# Minibinder variants against the Fe-S cluster assembly protein HesB

The site on HesB poses two chemical problems at once: a strand edge whose backbone needs hydrogen-bond partners, and an adjoining hydrophobic surface that needs shielding from water. A 64-residue minibinder meets the first with its third strand and the second with its helix. All structures and binding outcomes here are computed predictions, with no experimental support.

Target sequence: MLTLTENASTIIKTITGSGEESETSGLRISSETSDSPDLSVAAAGGPEPSDQVIEEGGARVFLEENAAVTLDDKVLDAQVDSSGAVQFTLIQQAS

Starting binder: KNKVKIKERDIIPAEGIEIDIEVEIDLEKGTYKPIIRIRGAGSPAETLIIILQIILNIVQLLNQ

The predicted pose of the binder on its target:
């Protein structure tokens, strides 16, 4: 199951809005197939019926079925350097 | 009307990457809803990272 670090959650909240309209909104990640590097990310007002819902620190990520498989056992992290630039990383969850 | 929709589509044939960007902006609330699709970035990890960095760049520009 995809997880978010605290840094990644903060950045994703920034991306998805200011909070008034964002009680149910989040980023929806989807893929045409689980066998492809293709992904789509869109702001969504809520999950589709079969989406996996991930809520961490007020951030919401909705994973379409293929995307959920593709991102299973991953951790999304964000690093902020001294200039304020953000670098996202996707880390494999190890035992 | 206080909502603006911006659409842009970029294709990077040398890398096999297709980028489709749409942003809806609510001018009264200062909020925006980006939609970004990227294909062919090599791996799902690389694709996701690129999408998120593009979205963040858009967010930072709109907050200026």
């Amino acid at each position: 199951m995809l997880t978010l670090t605290e840094n990644a959650s903060t950045i994703i909240k920034t991306i998805t809005g200011s909070g008034e309209e964002s009680e149910t909104s989040g980023l929806r990640i989807s893929s045409e197939t689980s066998d492809s590097p293709d992904l789509s990310v869109a702001a969504a007002g809520g999950p589709e019926p079969s989406d996996q819902v991930i809520e961490e620190g007020g951030a919401r990520v909705f994973l379409e079925e293929n995307a959920a498989v593709t991102l299973d056992d991953k951790v999304l992290d964000a690093q902020v350097d001294s200039s304020g630039a953000v670098q996202f990383t996707l880390i494999q969850q190890a035992s | 009307k206080n909502k603006v929709k911006i659409k842009e589509r970029d294709i990077i044939p040398a890398e096999g990457i297709e980028i489709d960007i749409e942003v809806e902006i609510d001018l009264e609330k200062g909020t925006y809803k980006p939609i970004i699709r990227i294909r062919g970035a090599g791996s799902p990890a690389e694709t996701l990272i690129i999408i998120l960095q593009i979205i963040l760049n858009i967010v930072q520009l709109l907050n200026q």

At the start, binder P34, I36 and I38 form backbone hydrogen bonds with target A43, V41 and L39, respectively. The binder helix, from P44 to V59, lies against target residues including I15, V41, L76, F88 and L90, and binder K29 forms a salt bridge with target E20. Each mutant is made from the best design so far and compared with it.

1. With I38V, binding is expected to increase over the starting design. The valine keeps this strand position's backbone bond to target L39, and binder T47 gains a contact with target D38. A side chain one carbon smaller may let the nearby helix settle closer to the target. The mutation is carried forward.

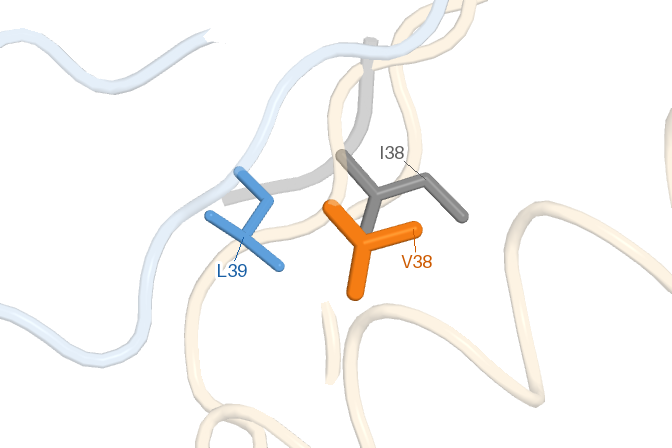
Binder mutation I38V beside target L39, with the old side chain in gray, the new one in orange and the target in blue. These views use one predicted model apiece and draw its polar contacts as dashes; the discussion ignores those that don't recur across predictions.

2. I35E + I36V is predicted to make the binder bind more tightly. Binder position 35 still rests against target A42, position 36 still pairs with the backbone of target V41, and binder T47 now touches target P37. Valine suits a strand and glutamate tolerates solvent, but their contributions cannot be separated. Both are kept.

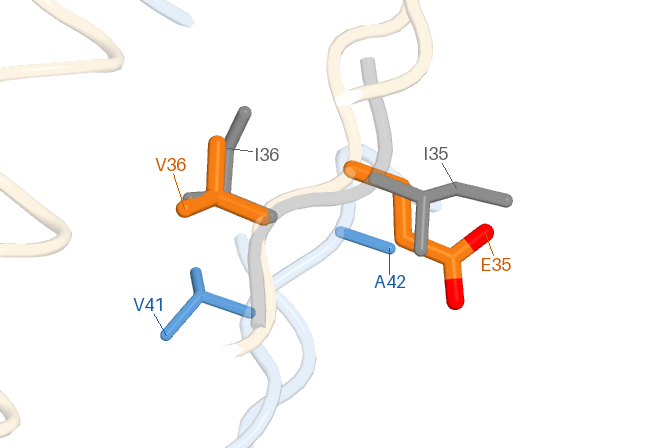
Binder mutations I35E + I36V with target V41 and A42.

3. For D10V + G42K, the prediction against the best design so far is better binding. Binder position 10, in the first strand, has no steady target contact before or after, and loop position 42 only grazes target P37 in either form. Binder T47 loses its packing against P37. These contacts do not explain the gain, and both mutations go forward.

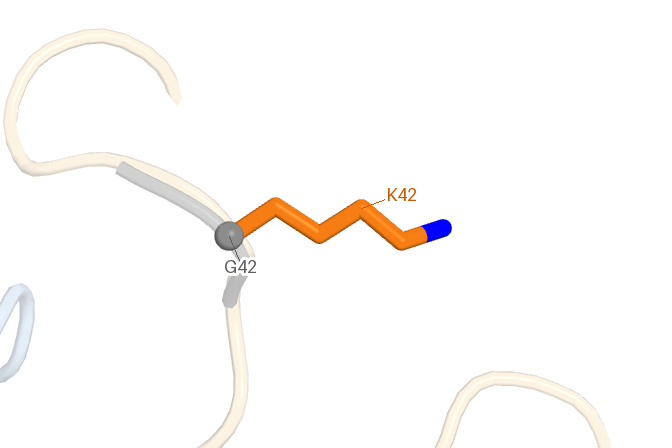
Binder mutation G42K, with no target residue near enough to draw.

4. A45L + L48P is expected to weaken the complex greatly. Beforehand, both of these binder helix positions touch target L90, and L48 also meets target L71. The mutant cannot be placed reliably on the target, so its contacts are unknown. Proline lacks the amide hydrogen a helix needs and is a plausible cause, though the larger residue at 45 may contribute. Neither is kept.

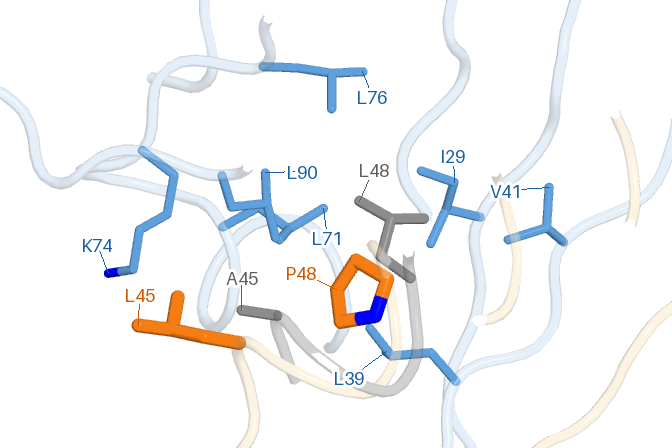
Binder mutations A45L + L48P among target residues including I29, L71, L76 and L90.

5. Once P34R + A45I is introduced, predicted binding falls sharply. Binder R34 keeps the backbone bond to target A43 but loses proline's packing there. Binder I45 reaches target K74 as well as L90, and binder L48 gains target I29. The lost strand packing may matter, or a β-branched residue may fit the helix less well than alanine. Both are dropped.

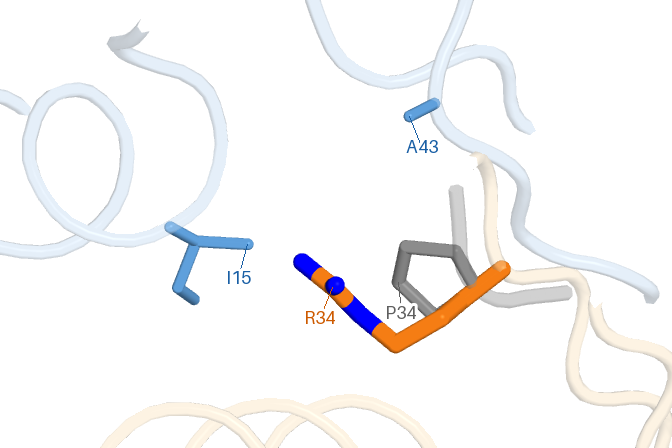
Binder mutation P34R with target I15 and A43.

6. P34Y is predicted to make the binder more potent at binding HesB. Tyrosine preserves the backbone bond and packing with target A43, extends the packing to target L27 and A42, and hydrogen-bonds to the backbone of target I15. A ring with a polar tip appears well matched to this spot. Elsewhere, binder Y32 and T47 gain contacts with target S18 and P37, respectively, while binder L56 loses target I11. Y34 is kept.

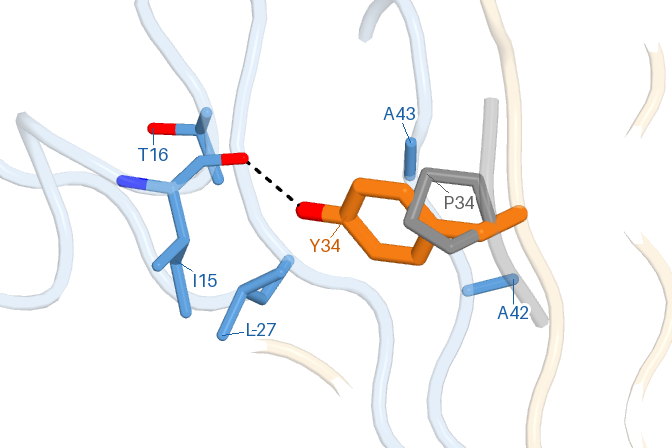
Binder mutation P34Y with target I15, T16, L27, A42 and A43.

7. Set against the best design so far, K1S comes out ahead in predicted binding. Neither lysine nor serine at the binder's N-terminus makes a lasting contact with the target, so the interface offers no explanation. S1 is carried forward.

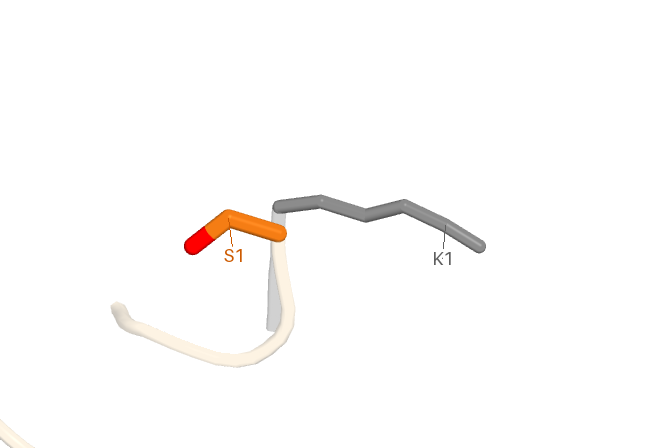
Binder mutation K1S, with no target residue within drawing range.

8. R37K + R39P is expected to leave the complex much weaker. Binder K37 stays against target S40 and adds a salt bridge to target E32, but P39 hardly reaches target D38, where arginine packs. Binder K29 loses its bridge to target E20, and binder T47 loses packing with target P37 and D38. Proline may distort the end of the strand, outweighing the new charge pair. The mutant is set aside.

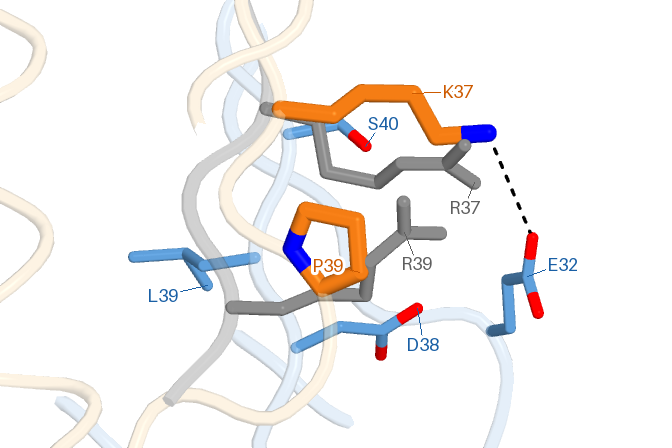
Binder mutations R37K + R39P with target E32, D38, L39 and S40.

9. With K29R + V38N, binding is expected to decrease steeply. Binder R29 keeps the bridge to target E20, and N38 keeps its pairing with target L39 while adding a hydrogen bond to the backbone of target P37. However, binder R39 and G40 lose their contacts with target D38, and binder A45 leaves target L90, although other helix residues gain packing. A polar side chain at 38 may unsettle this region, but it is not tested alone. Neither mutation is kept.

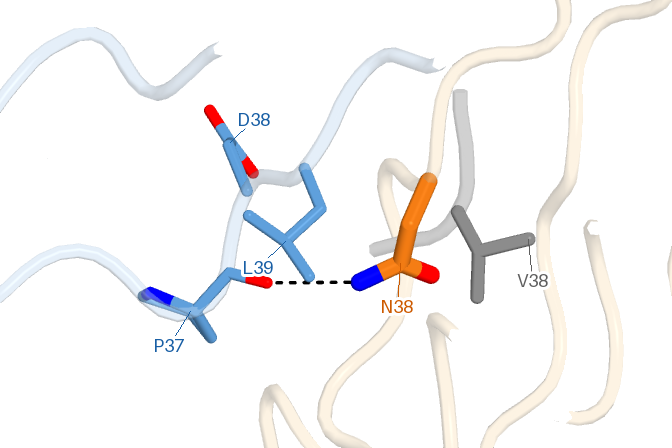
Binder mutation V38N with target P37, D38 and L39.

10. E35W is predicted to leave the binder about as potent at binding as the best design so far. Tryptophan retains this strand position's contact with target A42 and spreads onto target S40. The extra surface brings no predicted benefit, which suggests that the position has little need for bulk. E35 stays.

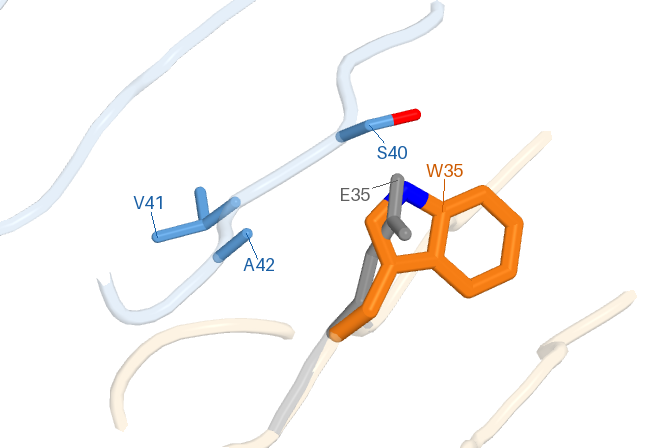
Binder mutation E35W with target S40, V41 and A42.

11. For L56F, the computed comparison shows roughly equivalent binding. On the binder helix, phenylalanine keeps leucine's contacts with target I15 and V86 and adds target I11. This hydrophobic patch seems to accept either side chain, and L56 is retained.

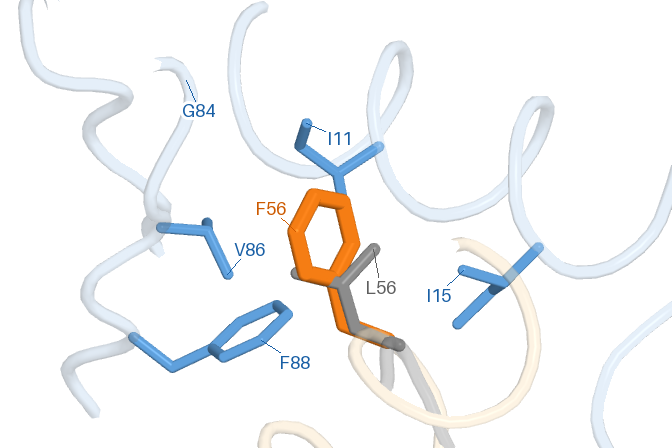
Binder mutation L56F with target I11, I15, G84, V86 and F88.

12. R37L + L52A is expected to weaken the complex severely. Binder L37 still lies against target S40, which gains a hydrogen bond from binder E35. In the helix, A52 keeps target F88 but no longer reaches target L76. Binder T47 and I51 also lose packing with target P37 and S40, respectively. A gap left by the shorter residue at 52 is a likely cause. Both mutations are dropped.

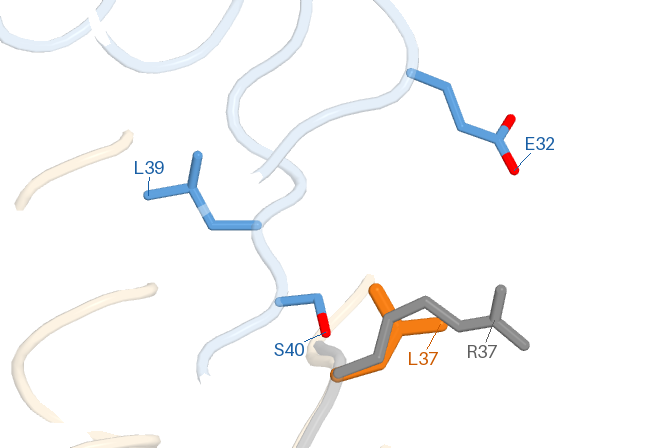
Binder mutation R37L with target E32, L39 and S40.

13. Once R37M is in place, binding is expected to stay about level. Methionine rests on target S40 as arginine does, and binder E35 again hydrogen-bonds to S40. The positive charge at 37 thus seems dispensable, which points toward L52A as the main liability in mutant 12, though methionine is an imperfect stand-in for leucine. R37 stays.

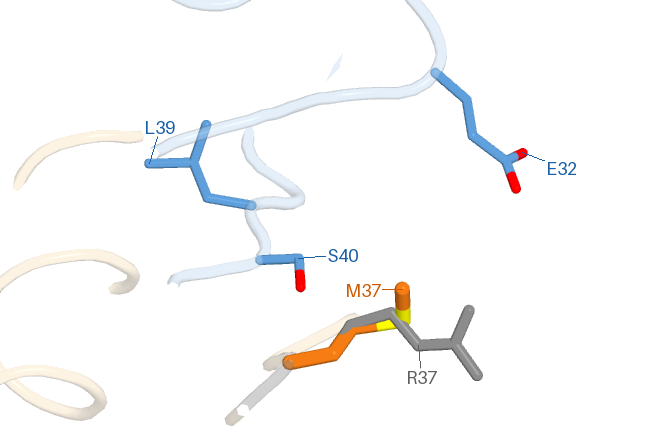
Binder mutation R37M with target E32, L39 and S40.

14. Y34N is predicted to make the binder less potent at binding. Asparagine keeps only the backbone bond to target A43, giving up the packing with target L27, A42 and A43 and the hydrogen bond to target I15. New contacts from binder L56 to target I11 and F88 apparently do not compensate. This supports the value of tyrosine's size and reach, and Y34 remains.

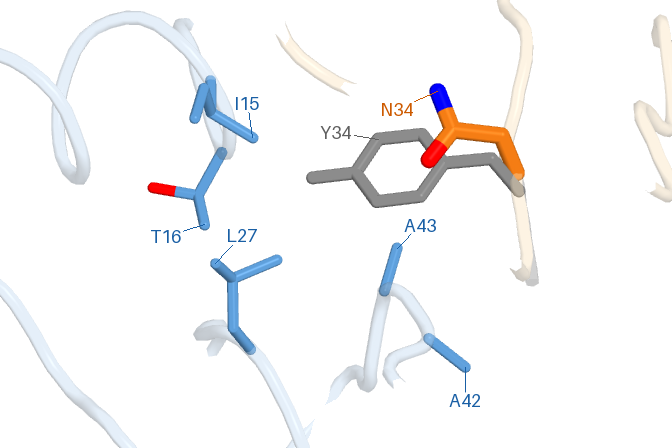
Binder mutation Y34N with target I15, T16, L27, A42 and A43.

15. Compared with the best design so far, I55F + L56W is far worse in predicted binding. Binder F55 adds target L27 and A42 to its contacts with I15 and V41, while W56 keeps target V86 and trades I15 for I11 and T14. Binder Y34 loses target L27, A42 and its hydrogen bond to I15. The enlarged helix residues appear to crowd tyrosine out of its site. Neither is kept.

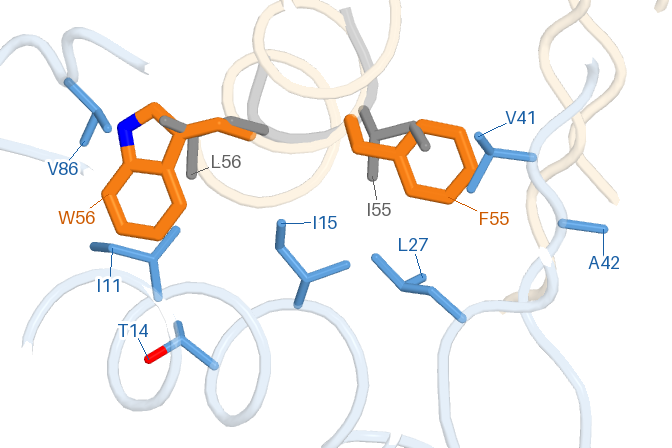
Binder mutations I55F + L56W with target I11, T14, I15, L27, V41, A42 and V86.

16. S43D is expected to leave the strength of the complex essentially unchanged. This binder loop position, just before the helix, only brushes target P37 as either serine or aspartate, so the added charge probably has little to act on. S43 stays.

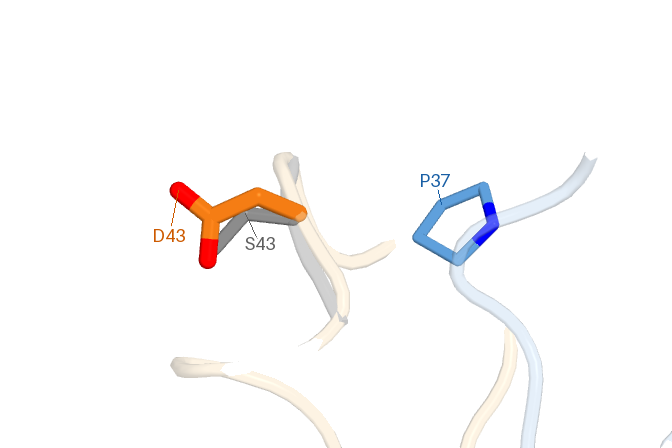
Binder mutation S43D beside target P37.

17. With K29R + V59L, binding is expected to decrease. In the binder loop, R29 loses the salt bridge to target E20. In the helix, L59 touches target I15 as valine does, and binder L56 gains target I11 and F88. The missing bridge may account for the decline, but arginine keeps it in mutant 9, so K29R alone cannot be blamed. Both are dropped.

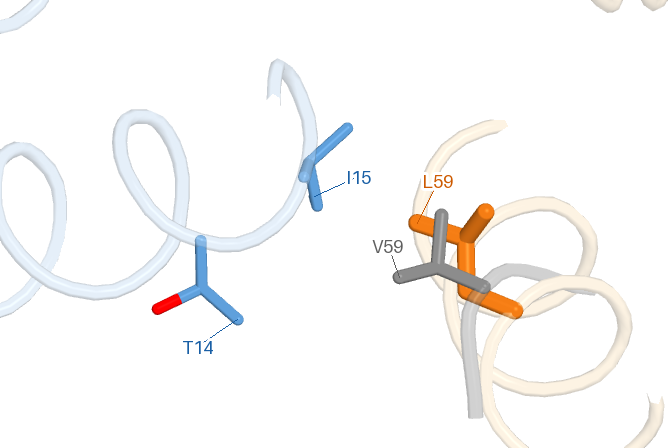
Binder mutation V59L with target T14 and I15.

The best design overall is mutant 7, which carries K1S + D10V + P34Y + I35E + I36V + I38V + G42K. It is predicted to bind far better than the start, and its interface is modelled with confidence.

Final binder: SNKVKIKERVIIPAEGIEIDIEVEIDLEKGTYKYEVRVRGAKSPAETLIIILQIILNIVQLLNQ

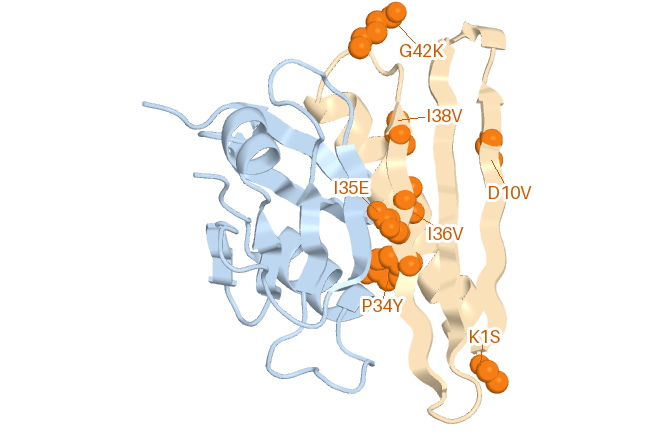
The whole final complex, with the target in pale blue, the binder in pale orange and the side chains that differ from the start as orange spheres.

The predictions favor a binder that pairs its strand with target A43, V41 and L39 through positions 34, 36 and 38. The clearest side-chain preference is tyrosine at 34, which packs against target L27, A42 and A43 and bonds to the backbone of I15. Valine is favored over isoleucine at 38, while V36 and E35 are supported only as a pair. Binder positions 35, 37 and 43 each tolerate a quite different side chain.

On the helix, the favored design has a small alanine at 45 and aliphatic residues at 48, 49, 51, 52, 55, 56 and 59. Binder L48 covers target L71 and L90, binder L52 reaches target L76 and F88, and phenylalanine is acceptable at 56. Around this core, binder K29 pairs with target E20, and binder R39, G40 and T47 hold the target loop at P37 and D38.

The predictions disfavor shrinking binder Y34 to asparagine. On the less certain evidence of double mutants, they also argue against proline at binder 39 or 48, a polar residue at 38, added bulk at 45, alanine at 52, and large aromatics at 55 and 56 together, which appear to compete with Y34 for the same target surface.